# Mutations in a three-helix minibinder against a mitochondrial translocase subunit

The target is a mitochondrial import inner membrane translocase subunit from Cryptosporidium, and the sequence used may be one domain of it. Everything below, structures and outcomes alike, is computed; nothing has been measured in an assay.

Target sequence: MTKLEKEEDSTIKEVQTILKTAVTQIMNNEVRKVCFEQCFQSKKSHSPLNRFDHQCLSRCMDKMFHAHSIVEQATIEKVKDLGSSENVQNI

Starting design: MFEEIEKLAKAAKSEEEAEEIADEVAEMTIKKAEENGDDEEIKRFAKLQLKFVKIYLLSTKKPMN

The two are predicted to dock like this:
């Protein structure tokens, strides 16, 4: 195995870590954009943020965290389902 | 969340199986939201997150070529 091949393996792991971080950040940014669009749709950019604007953003973010929990629960259940079906045939 | 997704990626033996797993997770997620009585905004956020879950799963099974 050459030095170049070892450098490529390390680079691949580093890229995978960056991809995981980037996907997470992009997803969070998209949710933030949706919440701002929903909460500021009737409020022009010339108006200052009031208590209702902050409450709207907080409620929207709470719904995002709830959705994240449901996705996580489904993911965990699928992992358990696959673990129960460990009889894999490699033919 | 990504720890569990990585477990799914390792369990998948092909790109086709990874896509099937992602689609099943999506179906399970929407069913859970409907059983909870969650509103459309919650389902919208879940679908957005599920899109990124699928992208990640498929990226781990695609050839590097």
């Amino acid at each position: 195995m050459t030095k170049l091949e070892k450098e490529e393996d390390s680079t691949i792991k580093e890229v995978q870590t960056i991809l995981k971080t980037a996907v997470t950040q992009i997803m969070n940014n998209e949710v933030r954009k949706v919440c701002f669009e929903q909460c500021f749709q009737s409020k022009k950019s010339h108006s200052p943020l009031n208590r209702f604007d902050h409450q709207c953003l907080s409620r929207c973010m709470d719904k995002m965290f709830h959705a994240h929990s449901i996705v996580e629960q489904a993911t965990i259940e699928k992992v358990k389902d696959l673990g129960s079906s460990e009889n894999v045939q490699n033919i | 969340m990504f720890e569990e997704i990585e477990k799914l990626a390792k369990a998948a033996k092909s790109e086709e199986e990874a896509e099937e797993i992602a689609d099943e997770v999506a179906e399970m997620t929407i069913k859970k939201a409907e059983e909870n009585g969650d509103d459309e905004e919650i389902k919208r956020f879940a679908k957005l997150q599920l899109k990124f879950v699928k992208i990640y799963l498929l990226s781990t099974k695609k050839p590097m070529n």

## The starting design and how it sits

The starting design is a 65-residue minibinder with three helices, and it sits against helical parts of the target. Its third helix supplies much of the nonpolar contact. Binder Phe45 lies among target Val31, Val34, Cys60, Lys63 and Met64, and binder Phe52 meets target Val23, Ile26 and Met27. Near the start of that helix, binder Ile42 covers target Lys63, His66 and Ala67.

Charge frames this nonpolar center. Binder Glu6 forms a salt bridge with target Lys20, Asp39 and Glu41 pair with target Lys63, and Glu24 pairs with target Lys78. Binder Lys32 reverses the pattern by pairing with target Glu77. The first two helices also touch the target between Ile70 and Val79. This design is the first incumbent, against which the first mutant is compared.

## Arginine for Gln49, valine for Leu50, tyrosine for Ser59

The first mutant changes three positions on helix 3. Arginine replaces Gln49, which touches target Met27 and His68 and hydrogen-bonds to the backbone of target Met64. Valine replaces Leu50, which rests on target Val71, and tyrosine replaces Ser59, which only grazes target Leu19.

With the incumbent as the baseline, the mutant is predicted to keep affinity for the target about level, and the incumbent stays. Arg49 adds contact with target Val71 and a hydrogen bond to target His68, but the bond to Met64 is gone. Val50 still meets Val71, and Tyr59 now reaches Leu19 properly. Exchanging one polar contact for another may explain the small net effect.

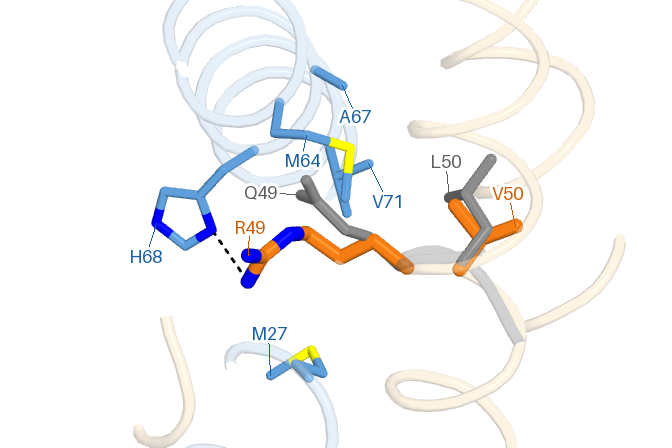
Arginine in place of Gln49 and valine in place of Leu50, near target Met27, Met64, Ala67, His68 and Val71, with the old side chains gray, the new ones orange and the target's residues blue. These views use one predicted model apiece and draw its polar contacts as dashes; some don't hold up in repeat predictions, and the text doesn't count them.

## Tyrosine for Glu6, tryptophan for Asp39, tryptophan for Glu41

This mutant replaces three acidic residues with aromatic ones: tyrosine in place of Glu6 on helix 1, tryptophan in place of Asp39 in the loop before helix 3, and tryptophan in place of Glu41 on helix 3. Glu6 pairs with target Lys20, while Asp39 and Glu41 both pair with target Lys63.

Looking at the three mutations together, the computed binding verdict is strongly unfavorable, and the incumbent stays. The model offers no dependable placement for the new side chains, so their contacts cannot be described. A likely factor is the loss of negative charge opposite two target lysines, though the trial cannot say which mutation matters most.

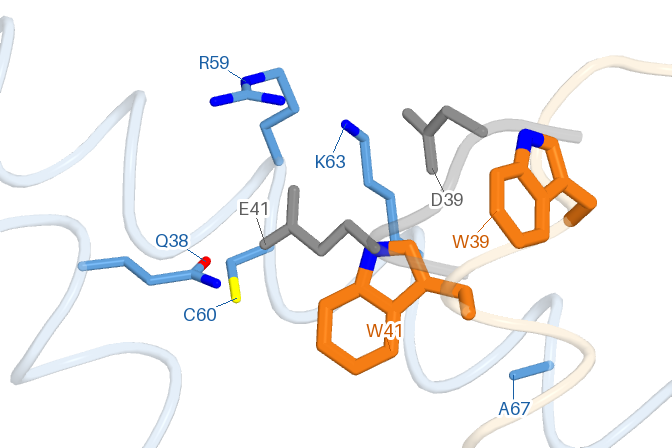
Tryptophan in place of Asp39 and of Glu41, laid onto the earlier design's pose near target Gln38, Arg59, Cys60, Lys63 and Ala67.

## Glutamine for Glu4, asparagine for Lys13

Glutamine replaces Glu4 on helix 1, which lies against target Thr75 and Ile76. Asparagine replaces Lys13, in the loop after that helix, where the side chain has no lasting contact with the target.

The mutant, compared with the incumbent, is predicted to preserve affinity for the target, and the incumbent stays. Gln4 touches the same two target residues, and Asn13 remains free of the target. Glutamine is close to glutamate in size, and Glu4 has no salt bridge to lose, which plausibly accounts for the level result.

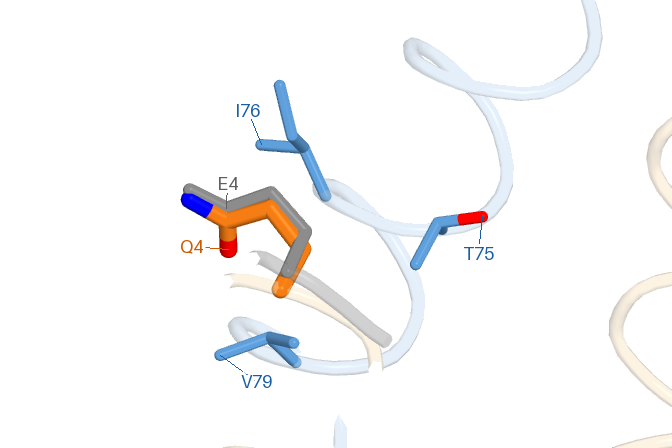
Glutamine in place of Glu4, near target Thr75, Ile76 and Val79.

## Aspartate for Met1, phenylalanine for Gln49, phenylalanine for Val53

Aspartate replaces Met1, a terminal residue that touches target His68 and Val71. On helix 3, phenylalanine replaces Gln49, with its contacts to target Met27 and His68 and its hydrogen bond to the Met64 backbone. A second phenylalanine replaces Val53, which has only slight contact with target Val71.

This mutant is likely an improvement in predicted affinity, and it becomes the incumbent. Phe49 spreads over target Met27, Val31, Met64, Ala67 and His68, while Phe53 has just a light touch on Thr75. Asp1 loses the target altogether, and Glu6 loses its salt bridge with Lys20. The broader nonpolar contact of Phe49 is a plausible source of the gain, but the three mutations are not separated.

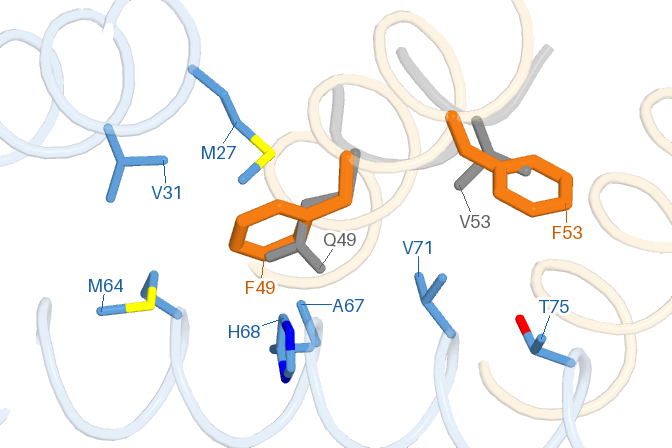
Phenylalanine in place of Gln49 and of Val53, near target Met27, Val31, Met64, Ala67, His68, Val71 and Thr75.

## Arginine for Glu4, tyrosine for Asp39, tyrosine for Ile42

Arginine replaces Glu4, which now contacts target Ile76. Tyrosine replaces Asp39, the salt-bridge partner of target Lys63, and another tyrosine replaces Ile42, which covers target Lys63, His66 and Ala67.

With these three mutations in place, the binder is predicted to bind the target far less readily, and the incumbent stays. Again the new side chains have no trustworthy position in the model. Removing the negative charge of Asp39 opposite Lys63 is one likely contributor, but the blame cannot be divided among the three.

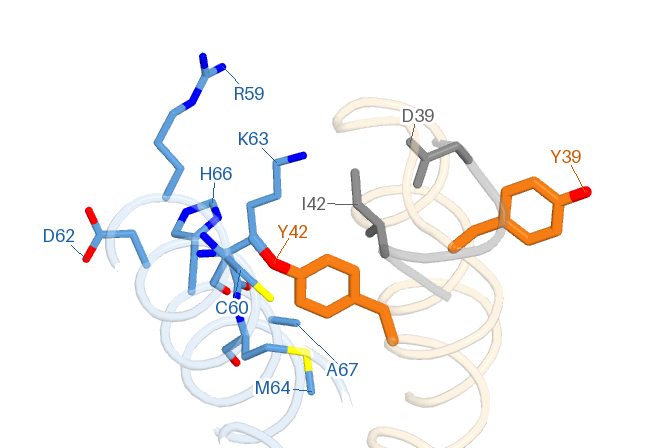
Tyrosine in place of Asp39 and of Ile42, near target Arg59, Cys60, Asp62, Lys63, Met64, His66 and Ala67.

## Serine for Thr29, alanine for Ile42

Both mutations shorten a side chain. Serine replaces Thr29 on helix 2, which touches target Ile70 and Val71, and alanine replaces Ile42 on helix 3, with its contacts to target Lys63, His66 and Ala67.

Mutant versus incumbent: weaker predicted binding, so the incumbent stays. Ser29 keeps Val71 but gives up Ile70. Ala42 retains only a faint contact with Ala67. The simplest inference is that the smaller side chains leave nonpolar surface uncovered, with the larger loss of contact at position 42.

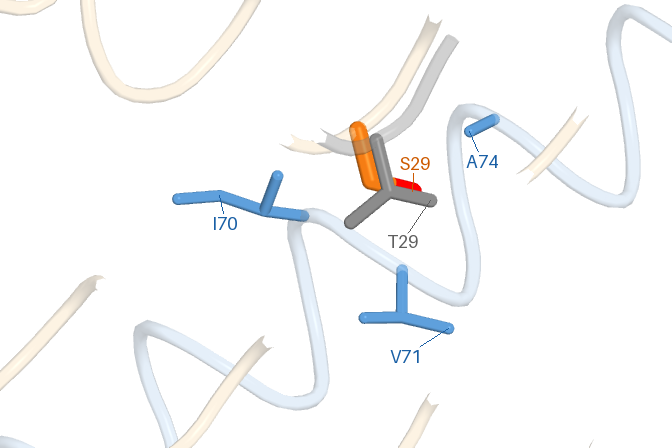
Serine in place of Thr29, near target Ile70, Val71 and Ala74.

## Methionine for Asp1, tyrosine for Phe45

Methionine replaces Asp1, restoring the residue of the starting design at a position where aspartate makes no lasting contact. Tyrosine replaces Phe45, which sits among target Val31, Val34, Cys60, Lys63 and Met64.

With the incumbent as the baseline, the mutant is predicted to raise affinity for the target, and it becomes the incumbent. Met1 touches target His68, Val71 and Glu72. Tyr45 keeps its neighbors except Val31. Elsewhere, Phe2 regains Val23, Glu6 regains its salt bridge with Lys20, and Phe53 settles on Thr75. The return of nonpolar contact at the terminus probably helps, although the share due to Tyr45 is unknown.

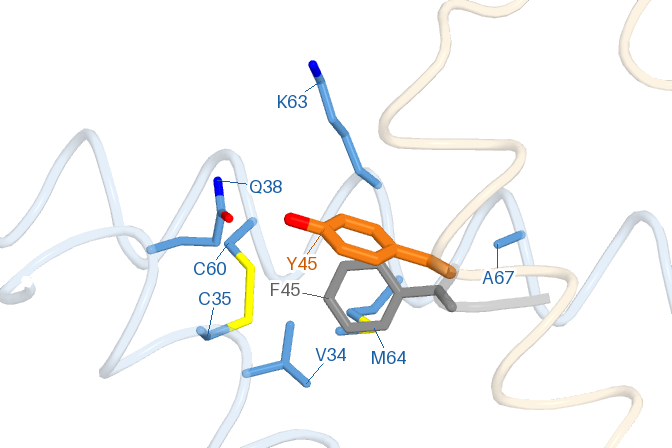
Tyrosine in place of Phe45, near target Val34, Cys35, Gln38, Cys60, Lys63, Met64 and Ala67.

## Histidine for Ile5, tyrosine for Met28, tyrosine for Phe52

Histidine replaces Ile5 on helix 1, which has a marginal contact with target Thr75. Tyrosine replaces Met28 on helix 2, which lies on target Ala74, Glu77 and Lys78. Tyrosine also replaces Phe52 on helix 3, which sits among target Val23, Ile26, Met27 and Glu30.

Looking at this mutant, the computed binding verdict is unfavorable, and the incumbent stays. Tyr28 keeps its neighbors and gains a hydrogen bond to target Asp81, and Tyr52 keeps all four of its own. Phe2 and Phe53, however, lose contacts with Val23 and Thr75. Tyrosine's added polarity at position 52, in mostly nonpolar surroundings, may be one cost.

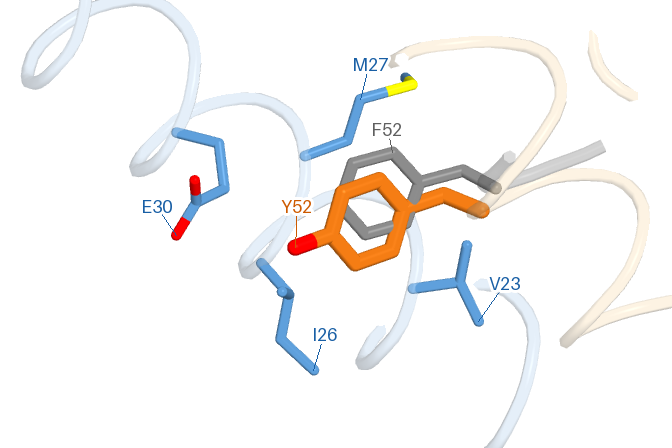
Tyrosine in place of Phe52, near target Val23, Ile26, Met27 and Glu30.

## Lysine for Tyr45, tryptophan for Phe52, leucine for Thr60

All three mutations fall on helix 3. Lysine replaces Tyr45, which touches target Val34, Cys60, Lys63 and Met64. Tryptophan replaces Phe52, seated among Val23, Ile26, Met27 and Glu30. Leucine replaces Thr60, which just reaches target Leu19.

The mutant, compared with the incumbent, is predicted to reduce affinity for the target, and the incumbent stays. Lys45 hydrogen-bonds to target Gln38 but loses Val34 and Cys60. Trp52 keeps only Ile26 and Met27, while Leu60 gains contact with Gln16. Placing a positive charge beside target Lys63 is a likely part of the penalty.

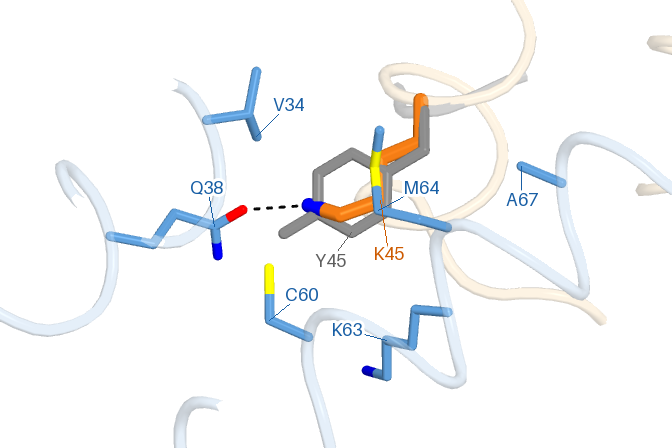
Lysine in place of Tyr45, near target Val34, Gln38, Cys60, Lys63, Met64 and Ala67.

## Tryptophan for Phe49, valine for Leu50, phenylalanine for Tyr56

Tryptophan replaces Phe49, which touches target Met27, Val31, Met64, Ala67 and His68. Valine replaces Leu50, which rests on Val71, and phenylalanine replaces Tyr56, which lies on target Leu19 and Lys20.

This mutant is likely a setback in predicted affinity, and the incumbent stays. Trp49 keeps every neighbor of Phe49 and adds a hydrogen bond to the Met64 backbone, and Val50 still meets Val71. Phe56 loses its target contacts, Glu6 loses its salt bridge with Lys20, and Phe52 loses Val23 and Met27. The weakened contacts around Lys20 offer a plausible reason, but the cause is not isolated.

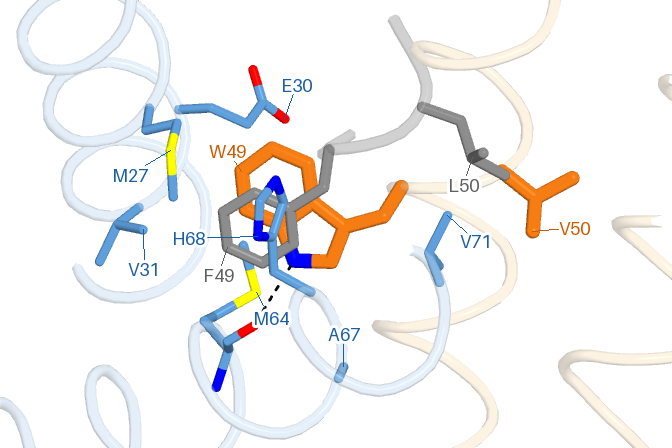
Tryptophan in place of Phe49 and valine in place of Leu50, near target Met27, Glu30, Val31, Met64, Ala67, His68 and Val71.

## Phenylalanine for Tyr45, tryptophan for Phe52

Phenylalanine replaces Tyr45, with its contacts to target Val34, Cys60, Lys63 and Met64. Tryptophan replaces Phe52, which touches Val23, Ile26, Met27 and Glu30.

Carrying both mutations, the binder is predicted to bind the target less readily, and the incumbent stays. Phe45 keeps its predecessor's neighbors and adds Val31. Trp52 keeps all four of its own and adds a hydrogen bond to Glu30. On contacts alone the mutant looks at least as good, so the contacts do not explain the loss.

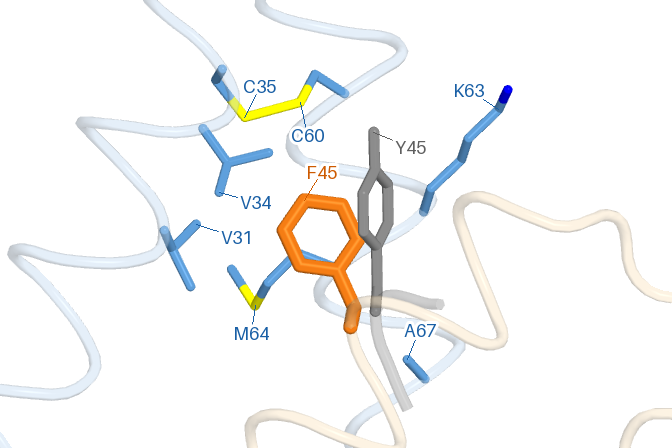
Phenylalanine in place of Tyr45, near target Val31, Val34, Cys35, Cys60, Lys63, Met64 and Ala67.

## Methionine for Glu41

This mutant carries a single mutation, methionine in place of Glu41 near the start of helix 3. Glu41 forms a salt bridge with target Lys63 and a hydrogen bond with target Gln38.

Mutant versus incumbent: weaker predicted binding, and the incumbent stays. Met41 lies against Gln38 but no longer engages Lys63. Since nothing else changes, the loss belongs to this mutation. The likely reason is that methionine, being uncharged, cannot replace the salt bridge.

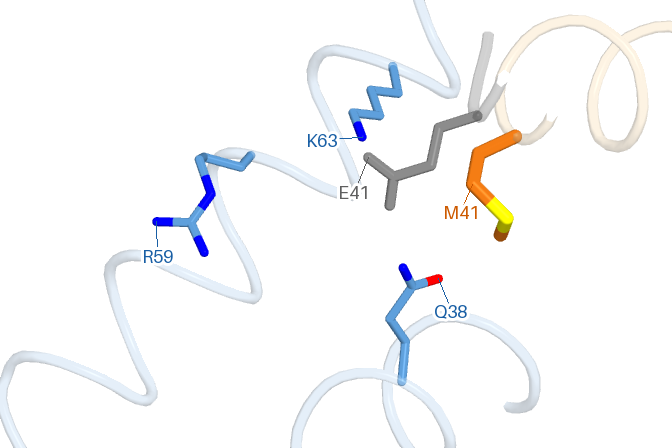
Methionine in place of Glu41, near target Gln38, Arg59 and Lys63.

## Valine for Leu8, glutamine for Ala11

Both mutations are on helix 1. Valine replaces Leu8, which lies on target Lys78 and Val79, and glutamine replaces Ala11, which has minimal contact with target Leu82.

With the incumbent as the baseline, the mutant is predicted to hold affinity for the target about level, and the incumbent stays. Val8 has only light contact with Thr75 and Val79, while Gln11 reaches Leu82 more fully. The shorter side chain at one position and the longer one at the other may offset each other.

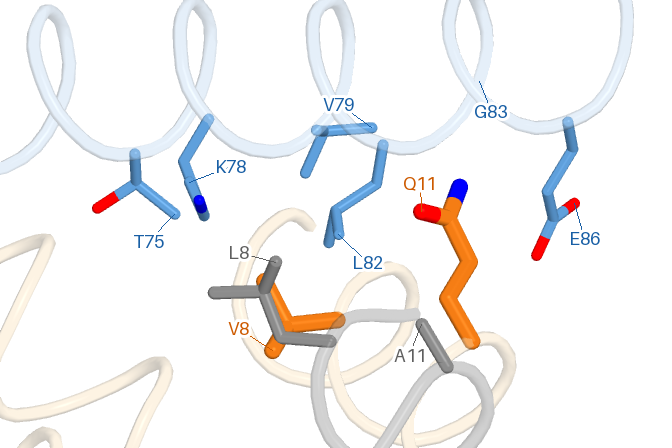
Valine in place of Leu8 and glutamine in place of Ala11, near target Thr75, Lys78, Val79, Leu82, Gly83 and Glu86.

## Leucine for Pro63

Leucine replaces Pro63, near the end of helix 3, where proline makes no lasting contact with the target. Nothing else changes.

Looking at this mutation, the computed binding verdict is favorable, and the mutant becomes the incumbent. Leu63 now touches target Val15 and Gln16, extending the interface along the target's first contacting helix. The gain belongs to this mutation alone, and the added nonpolar contact with Val15 is its likely source.

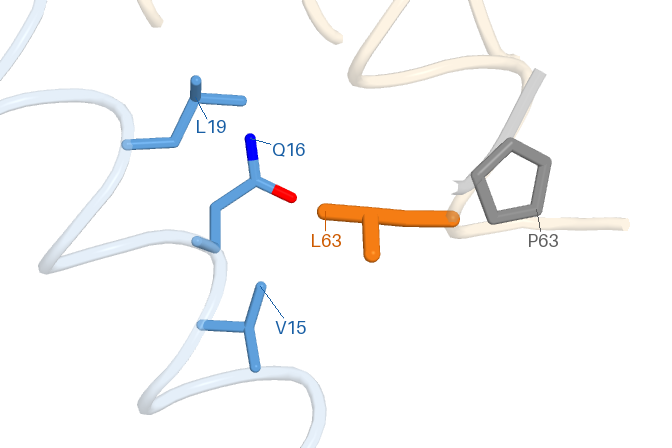
Leucine in place of Pro63, near target Val15, Gln16 and Leu19.

## Glutamate for Asp38, alanine for Ile42, tryptophan for Phe52

Glutamate replaces Asp38, a loop residue that hydrogen-bonds to target His66. Alanine replaces Ile42, which covers target Lys63, His66 and Ala67, and tryptophan replaces Phe52, seated among Val23, Ile26, Met27 and Glu30.

The mutant, compared with the incumbent, is predicted to reduce affinity for the target, and the incumbent stays. Glu38 keeps the hydrogen bond and touches Ile70. Trp52 holds its neighbors, now hydrogen-bonding to Glu30. Ala42 keeps just a trace of contact with Ala67, and this lost coverage is a reasonable partial explanation.

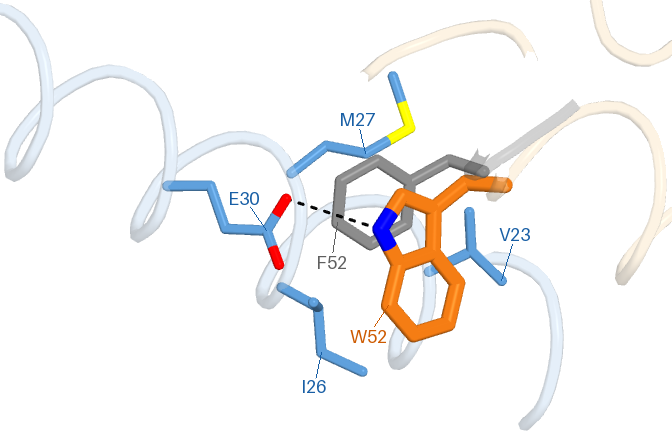
Tryptophan in place of Phe52, near target Val23, Ile26, Met27 and Glu30.

## Glycine for Met28, isoleucine for Leu48, tyrosine for Phe49

Glycine replaces Met28 on helix 2, which lies on target Ala74, Glu77 and Lys78. Isoleucine replaces Leu48, which has light contacts around Glu30, and tyrosine replaces Phe49, with its five neighbors from Met27 to His68.

This mutant is likely a wash in predicted affinity, and the incumbent stays. Gly28 nearly loses the target, keeping a slight contact with Ala74. Ile48 sits on Glu30, Tyr49 keeps all five neighbors, and binder Lys51 gains a salt bridge with Glu30. That new charge pair may compensate for the contact lost at position 28.

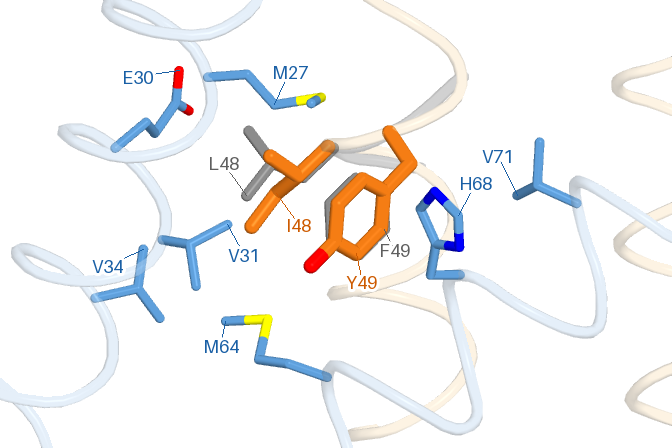
Tyrosine in place of Phe49 and isoleucine in place of Leu48, near target Met27, Glu30, Val31, Val34, Met64, His68 and Val71.

## Threonine for Ile21

Threonine replaces Ile21 on helix 2, whose one target contact is with Lys78. This is the only mutation.

With threonine at position 21, the binder is predicted to bind the target much as before, and the incumbent stays. Thr21 still touches Lys78, while Glu4 shifts from Ile76 to Val79. The preserved contact with Lys78 fits the level result.

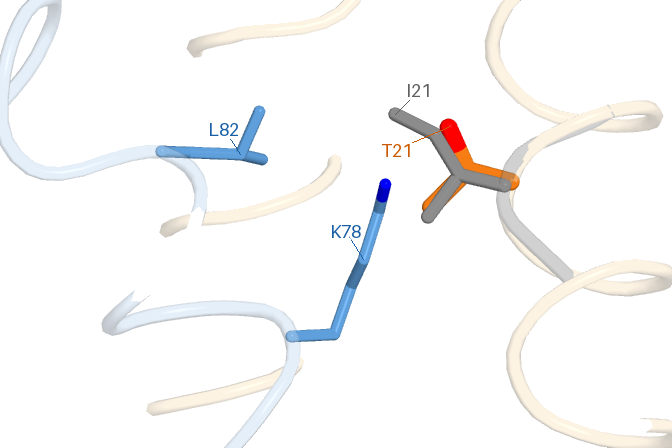
Threonine in place of Ile21, near target Lys78 and Leu82.

## Asparagine for Ile5

Asparagine replaces Ile5 on helix 1, again as a single mutation. Ile5 sits at the margin of the interface, with slight contact to target Thr75.

Mutant versus incumbent: roughly equivalent predicted binding, so the incumbent stays. Asn5 has the same slight contact, although Met1 loses Val71 and Glu72. A side chain with so little contact to begin with probably has little to lose.

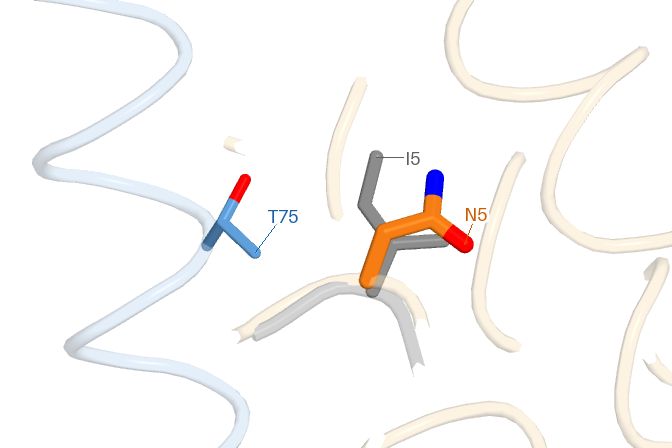
Asparagine in place of Ile5, near target Thr75.

## The final design

The overall best is the mutant that gained leucine at position 63. It differs from the starting design at four positions, with Tyr45, Phe49, Phe53 and Leu63, and its predicted affinity is far better than the start's.

Final sequence: MFEEIEKLAKAAKSEEEAEEIADEVAEMTIKKAEENGDDEEIKRYAKLFLKFFKIYLLSTKKLMN

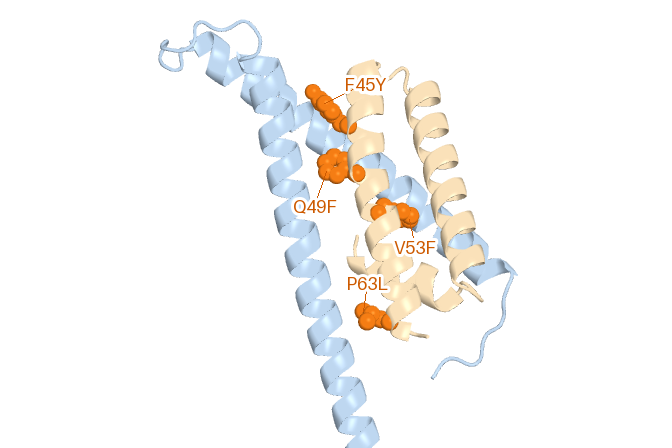
The whole final complex, with the target pale blue, the binder pale orange and the side chains that differ from the start shown as orange spheres.

## What this target wants from a binder

The predictions favor a nonpolar, largely aromatic third helix. Phe49 belongs among target Met27, Val31, Met64, Ala67 and His68. Phe52 suits Val23, Ile26 and Met27; mutants with tyrosine or tryptophan there all fare worse, though always alongside other mutations. Position 45 favors an aromatic residue over lysine, and tyrosine looks preferable to phenylalanine, but no trial isolates that choice. Ile42 deserves its bulk, since both mutants with alanine there lose predicted affinity in company with other changes.

Leucine at position 63 is the clearest gain, tested alone and reaching target Val15 and Gln16. The terminal methionine also appears useful beside His68 and Val71, with less certainty.

Acidic residues suit the target's lysines. Glu41 has direct support opposite Lys63, because methionine alone weakens the prediction. Asp39 faces the same lysine, and both mutants with an aromatic residue there fare far worse, though neither isolates it. Glu6 opposite Lys20 is worth keeping on similar, tentative grounds.

The edge of the interface is more tolerant: positions 5 and 21 each accept a polar residue alone with little predicted change. What to avoid is removing negative charge near Lys63, adding positive charge beside it, or trimming the nonpolar side chains of helix 3.